# A nanobody interface with a ubiquitin-like domain-containing protein

The target is a ubiquitin-like domain-containing protein from Liliopsida.

Target sequence, possibly a single domain: MVMVHVKTAAAESSEEQQFLYECRSALSIDEMTDAILGTHALQSHIQSLALLIRQRLLADPSLAESYPDVALALKRSVSEAETYVSKEQVAHKKFLSPHALRAHIKSLEKEVKVVQSKGFLDFDLPQLLSDCELHHGMQLWWAGKELVRGKKLCDYVGDNEKTKIVIILKPSR

Starting nanobody, numbered sequentially rather than by an antibody scheme: QLQLVESGGGLVQAGGSMRLSCAASRNVVFLPMGWHRQAPGKQRELVAKIWYGETDYADSVKGRFTISRDNTKNTVYLQMNSLKVEDTAVYYCAAYDRLSDETYWGQGTQVTVSS

Backbone model:
């Protein structure tokens, strides 16, 4: 299995998103692109949701004062999701699971609905999340070359399954 | 306000195929999306749902219909194959907000399957 380290093109200074992916060298770029961009979107969703929850619900102590169990459960769910998608998973050679990523999002949403039921959601979280733009039309780049649909990974990197590569995600403009 | 606009409906013979499209007015990557249909005199029913590649289908359409989405165009598709007269309905695009339990609806597109 070719080991793929996926990174976003860094903005100026912030933490870049990254994760590990593995596949056969004969995999089509179409399938690889869909899998990588799908994982990237799920990771971005968790990171955006976690950030908004911390900024809008957890920074103010009033929730914890009124409903300590609700605040604890929310904080725990956020921390678990953040840990799962952190760059530490790359350091420990862990692969992100789309199923697990979706489960973390559902858990966060469940805990936010509990907060809402207690009257502590006084802002439009769905609108704020919608305003966190994902780049559409992301391109996969390896060694300065765009990986294009209709080709296979081995057309770029050869057929050595022990190869380790870095792929950069770039917005297409 | 999120707006959903369906297209691609019309008249088709039984056994035929048709593809519906739903264009969203803004970024919907984070939202579950789906298709519902309403036949005359019947309640609106779920046809298909999609969220980050996870799909779900009504039993009556499994193996015949395929939902897909193109996030670069903010568009969701419903490919309908092996159409039956009982598939005749107005088809509505939907986006679901799990946090508010609200559903955003398109205006609908008519699909008519003739024998």
């Amino acid at each position: 299995m070719v080991m793929v380290h996926v990174k976003t093109a860094a903005a100026e200074s912030s933490e870049e998103q990254q994760f590990l992916y593995e596949c056969r060298s004969a995999l089509s770029i179409d399938e690889m692109t869909d899998a990588i961009l799908g994982t990237h979107a799920l990771q971005s969703h968790i990171q955006s949701l976690a950030l908004l929850i911390r900024q809008r619900l957890l920074a103010d102590p009033s929730l914890a004062e009124s409903y300590p169990d609700v605040a604890l459960a929310l904080k725990r769910s956020v921390s678990e999701a953040e840990t799962y998608v952190s760059k530490e998973q790359v350091a420990h050679k862990k692969f992100l699971s789309p199923h697990a990523l979706r489960a973390h999002i559902k858990s966060l949403e469940k805990e936010v609905k509990v907060v809402q039921s207690k009257g502590f959601l006084d802002f439009d979280l769905p609108q704020l999340l919608s305003d966190c733009e994902l780049h559409h039309g992301m391109q996969l780049w390896w060694a300065g070359k765009e990986l294009v649909r209709g080709k296979k990974l081995c057309d770029y990197v050869g057929d050595n399954e022990k190869t380790k590569i870095v792929i950069i995600l770039k917005p297409s403009r | 306000q999120l707006q959903l606009v369906e297209s691609g409906g019309g008249l088709v013979q039984a056994g035929g195929s048709m593809r519906l499209s739903c264009a969203a007015s803004r970024n919907v990557v984070f939202l579950p999306m789906g298709w519902h249909r309403q036949a005359p005199g019947k309640q609106r029913e779920l046809v298909a749902k999609i969220w980050y590649g996870e799909t779900d289908y009504a039993d009556s359409v499994k193996g015949r219909f395929t939902i897909s989405r193109d996030n670069t165009k903010n568009t969701v598709y419903l490919q309908m194959n092996s159409l039956k007269v009982e598939d005749t309905a107005v088809y509505y695009c939907a986006a679901y907000d799990r946090l508010s339990d609200e559903t955003y609806w398109g205006q609908g597109t008519q699909v008519t399957v003739s024998s």

All structures and changes in binding are computational predictions, and none has been confirmed by measurement.

## Aromatic side chains of CDR1 and CDR2

For binding to the target, F30L is predicted to be strongly detrimental. In the starting binder, Phe30 of CDR1 rests against target His45, Leu129 and Leu134. The leucine variant yields no reliable model of the complex, so its contacts are unknown. Leucine is also hydrophobic, but it may be too short to span this patch. Phe30 stays.

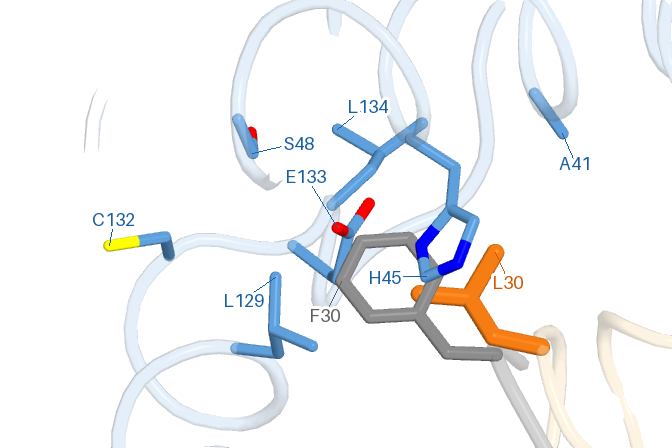
The F30L swap, with the old side chain in gray, the new one in orange and target residues, including His45, Leu129 and Leu134, in blue. In every panel, a dashed line is a polar contact in that particular model; a bond that most other predictions lack is treated as absent in the text.

Introduced into the running best, still the starting design, W51E+Y52W produces a large predicted loss in binding. In CDR2, Trp51 lies against target Arg102, Ile105 and Lys106. Its neighbor Tyr52 contacts target Ala41, Leu42 and His45, and hydrogen bonds to His45 and the Arg102 backbone. The variant cannot be placed on the target with confidence. Replacing a broad ring with a charge could be costly, as could enlarging the adjacent ring, but the two effects cannot be separated. Neither swap is kept.

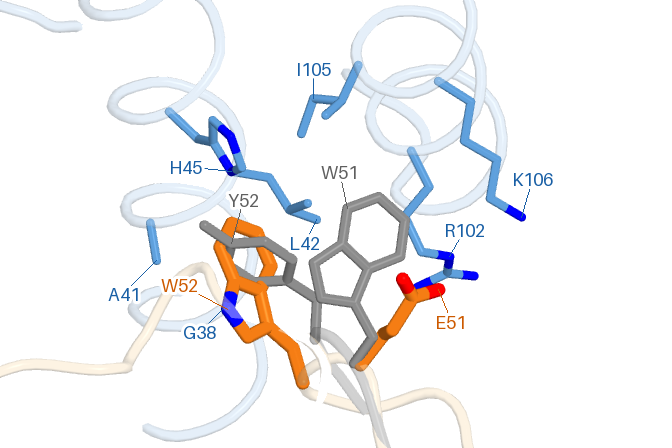
W51E+Y52W laid onto the earlier design's pose, with target Ala41, Leu42, His45, Arg102, Ile105 and Lys106.

Against the running best, the W51Y variant loses heavily on predicted affinity. No dependable binding arrangement emerges, even though position 51 remains aromatic. This suggests that target Ile105 and the aliphatic stems of Arg102 and Lys106 need the larger surface or particular shape of an indole. The binder retains Trp51.

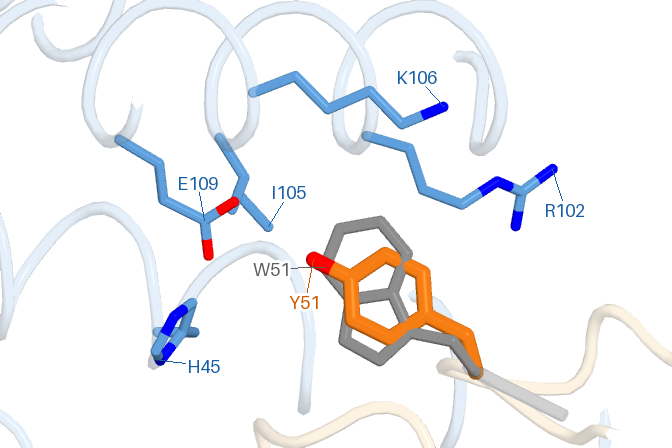
W51Y beside target Arg102, Ile105 and Lys106.

With Y52F, the binder is expected to hold the target more firmly. Removing the hydroxyl costs the hydrogen bond to target His45, but the ring still meets Ala41, Leu42 and His45 and now reaches Ile105. The backbone hydrogen bond with target Arg102 persists. A plain phenyl ring may suit this largely nonpolar patch better.

Elsewhere, binder Asn27 gains a hydrogen bond to the target Glu133 backbone, while binder Phe30 and Leu99 pick up target Pro126 and Lys113, respectively. Binder Arg26 loses its hydrogen bond to target Ser130, Glu54 its salt bridge to target Arg102, and Asp97 its packing against target Pro126. Y52F is carried forward.

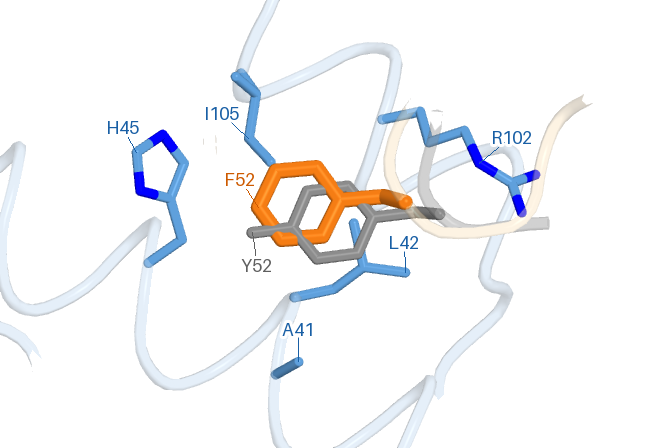
Y52F among target Ala41, Leu42, His45, Arg102 and Ile105.

## Positions across the three loops

Computed affinity following P32D+D97N turns out higher. Binder position 32 makes no lasting target contact as either proline or aspartate. In CDR3, Asp97 only grazes target Pro126, whereas Asn97 settles against it, and a neutral amide may be easier to accommodate beside that nonpolar ring. Neither swap is tested alone, however, so the gain belongs to the pair.

Binder Glu54 also gains a salt bridge to target Lys106, and binder Arg98 gains packing against target Glu109. A backbone hydrogen bond between binder Asn27 and target Ser130 disappears, as does the contact of binder Leu99 with target Lys113. Both swaps join the running best.

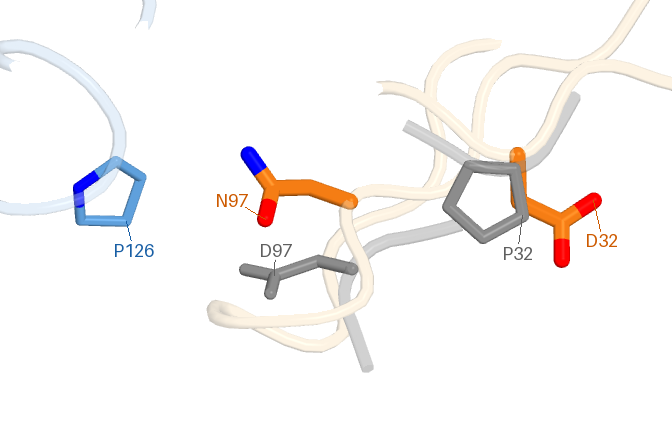
P32D+D97N, shown with target Pro126.

The predicted effect of W51H+Y96W on affinity is severely detrimental. Beforehand, binder Trp51 covers target Arg102, Ile105 and Lys106, while binder Tyr96 only brushes target Lys113. Afterward, no credible complex is obtained. The smaller ring at position 51 is a plausible cause given W51Y, although added bulk at position 96 may contribute. Both swaps are dropped.

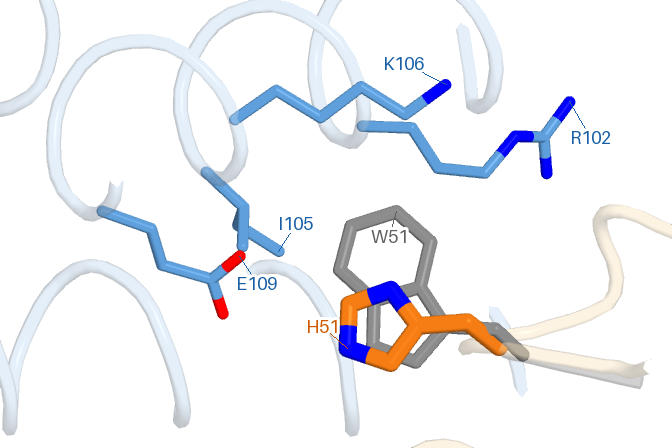
W51H near target Arg102, Ile105, Lys106 and Glu109.

For binding to the target, E54Q is predicted to be very harmful. Binder Glu54 lies against target Arg102 and forms a salt bridge with Lys106. Glutamine has nearly the same shape without the charge, and the variant's placement is uncertain. The negative charge therefore appears important beside these basic residues, and Glu54 is retained.

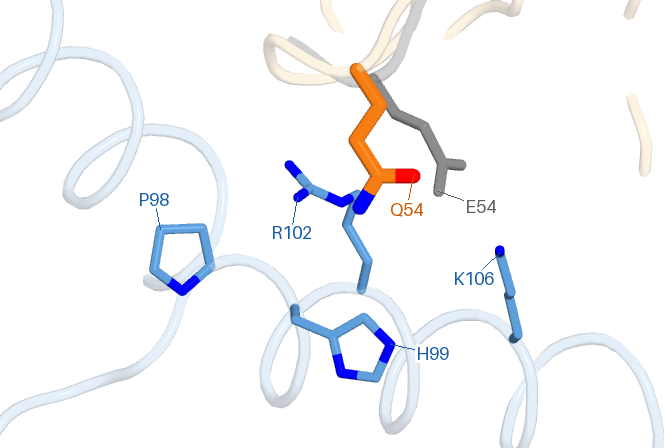
E54Q superimposed on the earlier design's pose, with target Pro98, His99, Arg102 and Lys106.

Introduced into the running best, F30R produces a gain in modelled binding. Binder Phe30 at this stage contacts target His45, Leu129 and Ser130. Arg30 lies along target His45, Leu129 and Leu134, and adds hydrogen bonds to His45 and the backbones of Leu129 and Cys132. Its long stem probably preserves packing while its guanidinium reaches polar groups to which a phenyl ring cannot donate such bonds.

Nearby, binder Asn27 gains hydrogen bonds to target His136 and the Leu134 backbone, and binder Val29 meets Leu134. Binder Phe52 loses contact with target Ile105. The running best now carries F30R+P32D+Y52F+D97N.

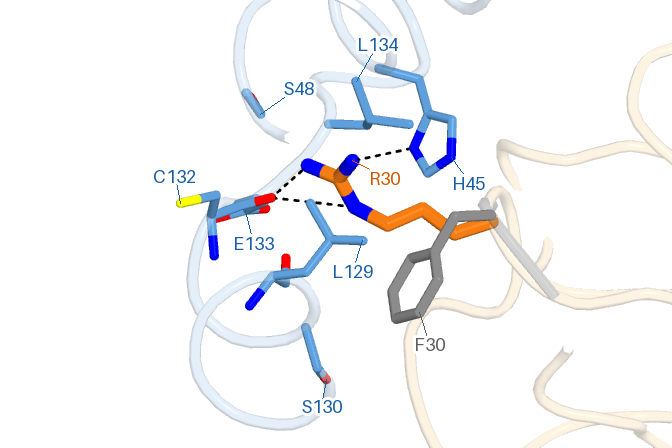
F30R with target His45, Leu129, Ser130, Cys132 and Leu134.

## CDR3 and CDR2 along the target helix from Arg102 to Gln116

Against the running best, the L99G variant loses by a wide margin on predicted affinity. Binder Leu99 nestles against target Glu109, Val112 and Pro126, whereas glycine makes only glancing contact with Lys113, Gln116 and Pro126. The hydrogen bond from binder Asn27 to target His136 is also lost. Removing the side chain probably leaves hydrophobic surface uncovered and may loosen CDR3, so Leu99 stays.

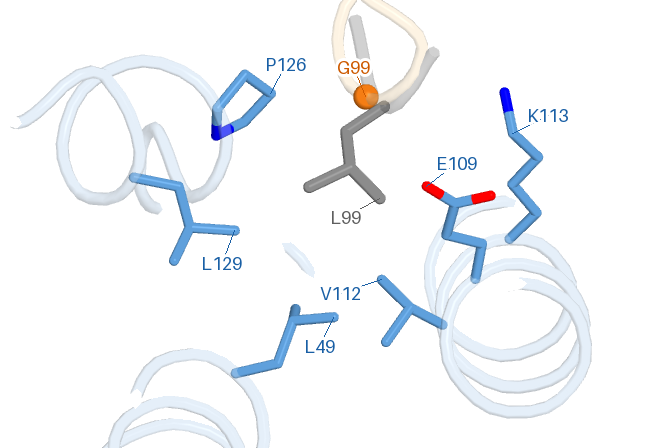
L99G facing target Glu109, Val112, Lys113 and Pro126.

With G53A, the binder is expected to hold the target less firmly. Binder Gly53 skims target Arg102, and alanine makes no persistent target contact. These contacts do not explain the loss, although CDR2 may need a backbone conformation that favors glycine. The swap is not kept.

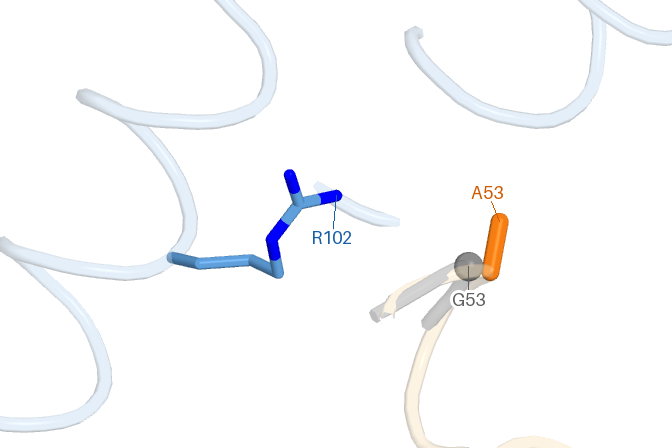
G53A next to target Arg102.

Computed affinity following R98I turns out much lower. Binder Arg98 packs against target Glu109, forms a salt bridge with it and shares a backbone hydrogen bond with target Lys113. The isoleucine variant has no trustworthy bound model. Isoleucine cannot pair with the acid, and its branching close to the backbone may also disturb the loop. Arg98 remains.

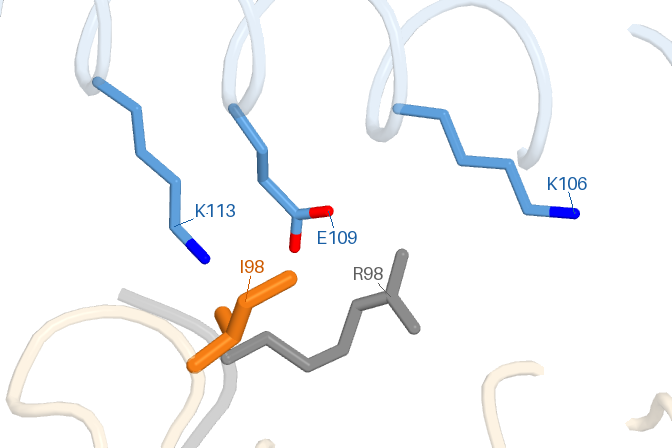
R98I laid onto the earlier design's pose, with target Lys106, Glu109 and Lys113.

The expected effect of R98E on affinity is strongly detrimental. Again the complex cannot be modelled with confidence. In the running best's arrangement, this swap would set a carboxylate opposite target Glu109, presumably turning attraction into repulsion. It is discarded.

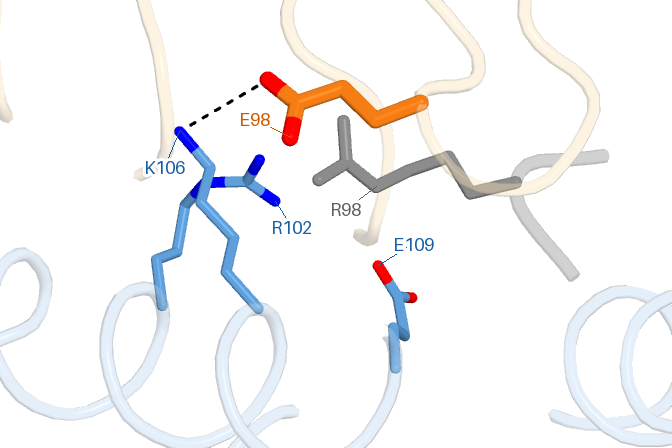
R98E with target Arg102, Lys106 and Glu109.

For binding to the target, R98A is predicted to be detrimental. Alanine still touches target Glu109, but the salt bridge and the backbone hydrogen bond with target Lys113 are gone. Binder Asp101 also loses its salt bridge to Lys113.

New hydrogen bonds link binder Tyr96 to target Lys113 and, through backbone, binder Leu99 to target Gln116, while binder Phe52 regains target Ile105. The loss is milder than with isoleucine or glutamate, perhaps because alanine removes the positive charge without adding branching or repulsion. The running best keeps Arg98.

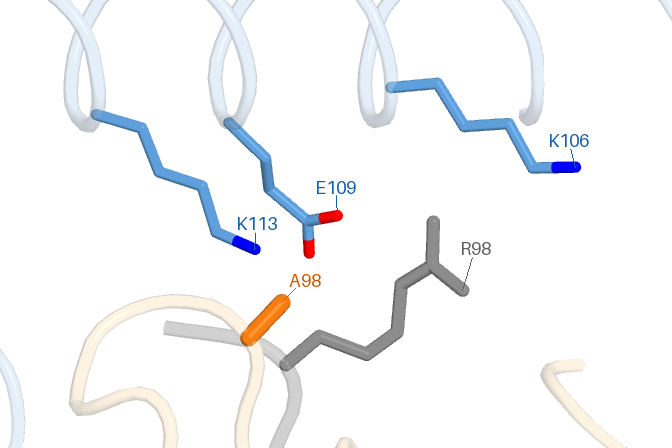
R98A beside target Lys106, Glu109 and Lys113.

## CDR1 and the surface around target His45 and Leu134

Introduced into the running best, V29Q+N97S produces a predicted loss in binding. Binder position 29 contacts target Leu134 both before and after, and position 97, by now only in marginal contact with target Pro126, remains so.

The differences lie elsewhere. Binder Asn27 loses its hydrogen bonds to target His136 and the Leu134 backbone, and binder Ser100 leaves target Pro126. New contacts of binder Thr72 with target His136 and binder Leu99 with target Leu125 apparently do not compensate. Neither swap can be blamed individually, and neither is kept.

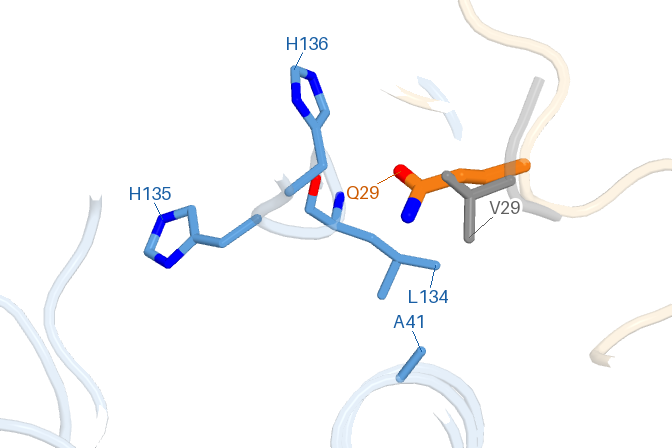
V29Q near target Leu134, His135 and His136.

Against the running best, the R30W variant loses on predicted affinity. Tryptophan lies against target His45 and Pro126, giving up arginine's hydrogen bonds and its packing with Leu129 and Leu134. Binder Asn27 loses its hydrogen bonds to target Leu134 and His136, and binder Val29 parts from Leu134.

Binder Phe52, Asn97 and Leu99 gain contacts with target Ile105, Pro126 and Leu125, respectively, but this packing seems a poor exchange for CDR1's hold on the target loop. Arg30 is retained.

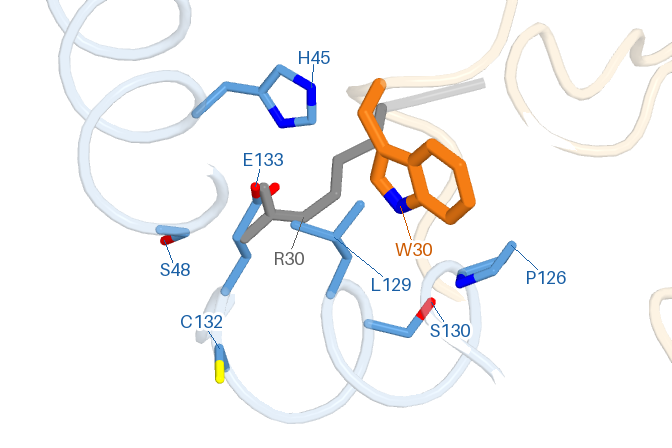
R30W with target His45, Pro126, Leu129 and Cys132.

With R30L+W51Y, the binder is expected to hold the target far less firmly. The pair removes the hydrogen-bonding tip of binder Arg30 and the indole that covers target Arg102, Ile105 and Lys106, and no reliable bound arrangement is found. Leu30 and Tyr51 each fare badly alone in the starting design, so both may contribute here. The running best is unchanged.

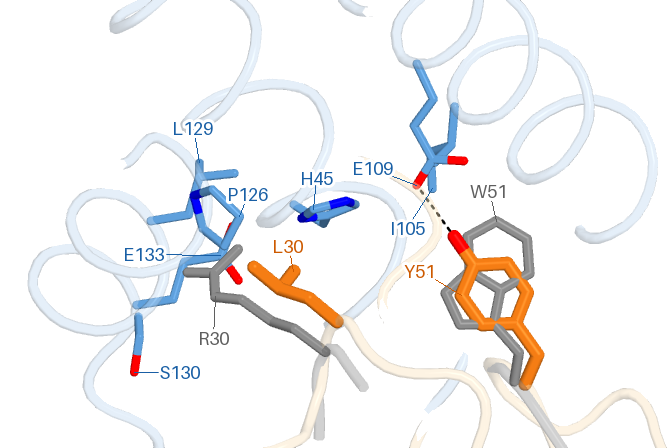
R30L+W51Y with target His45, Ile105, Glu109, Pro126 and Leu129.

## The whole interface

The best design overall carries F30R+P32D+Y52F+D97N. It is predicted to bind far better than the starting nanobody, and its interface is modelled with confidence.

Final sequence: QLQLVESGGGLVQAGGSMRLSCAASRNVVRLDMGWHRQAPGKQRELVAKIWFGETDYADSVKGRFTISRDNTKNTVYLQMNSLKVEDTAVYYCAAYNRLSDETYWGQGTQVTVSS

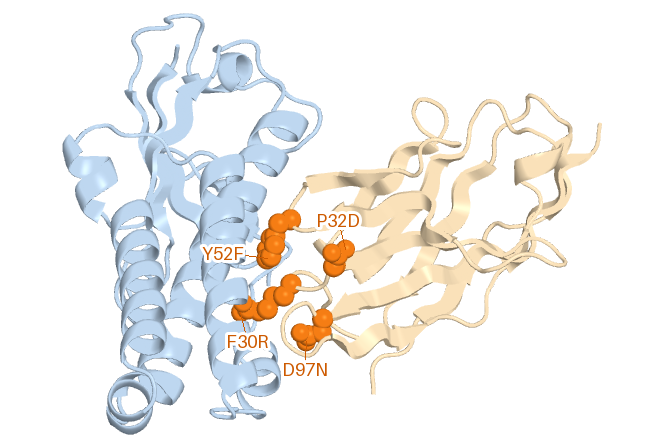
The whole final complex, with the target in pale blue, the binder in pale orange and side chains that differ from the start as orange spheres.

The predictions favor a binder that engages this target with all three loops. In CDR1, they favor arginine at position 30, long enough to lie against target His45, Leu129 and Leu134 while hydrogen bonding to the target backbone. Binder Asn27 and Val29 extend that hold along the target loop. In CDR2, they favor the broad ring of Trp51 over target Ile105, a nonpolar Phe52 against target Ala41 and Leu42, glycine at position 53 and an acidic Glu54 beside target Arg102 and Lys106.

In CDR3, the preferred side chains are a positive Arg98 opposite target Glu109 and a hydrophobic Leu99 against target Val112 and Pro126. Binder Asp101 pairs with target Lys113 but is never varied, and binder Asp32 and Asn97 are supported only as a pair. The predictions argue against smaller rings at position 51, leucine or tryptophan in place of Arg30, alanine at position 53, removing the side chain at position 99, and giving up the charge at position 54 or 98.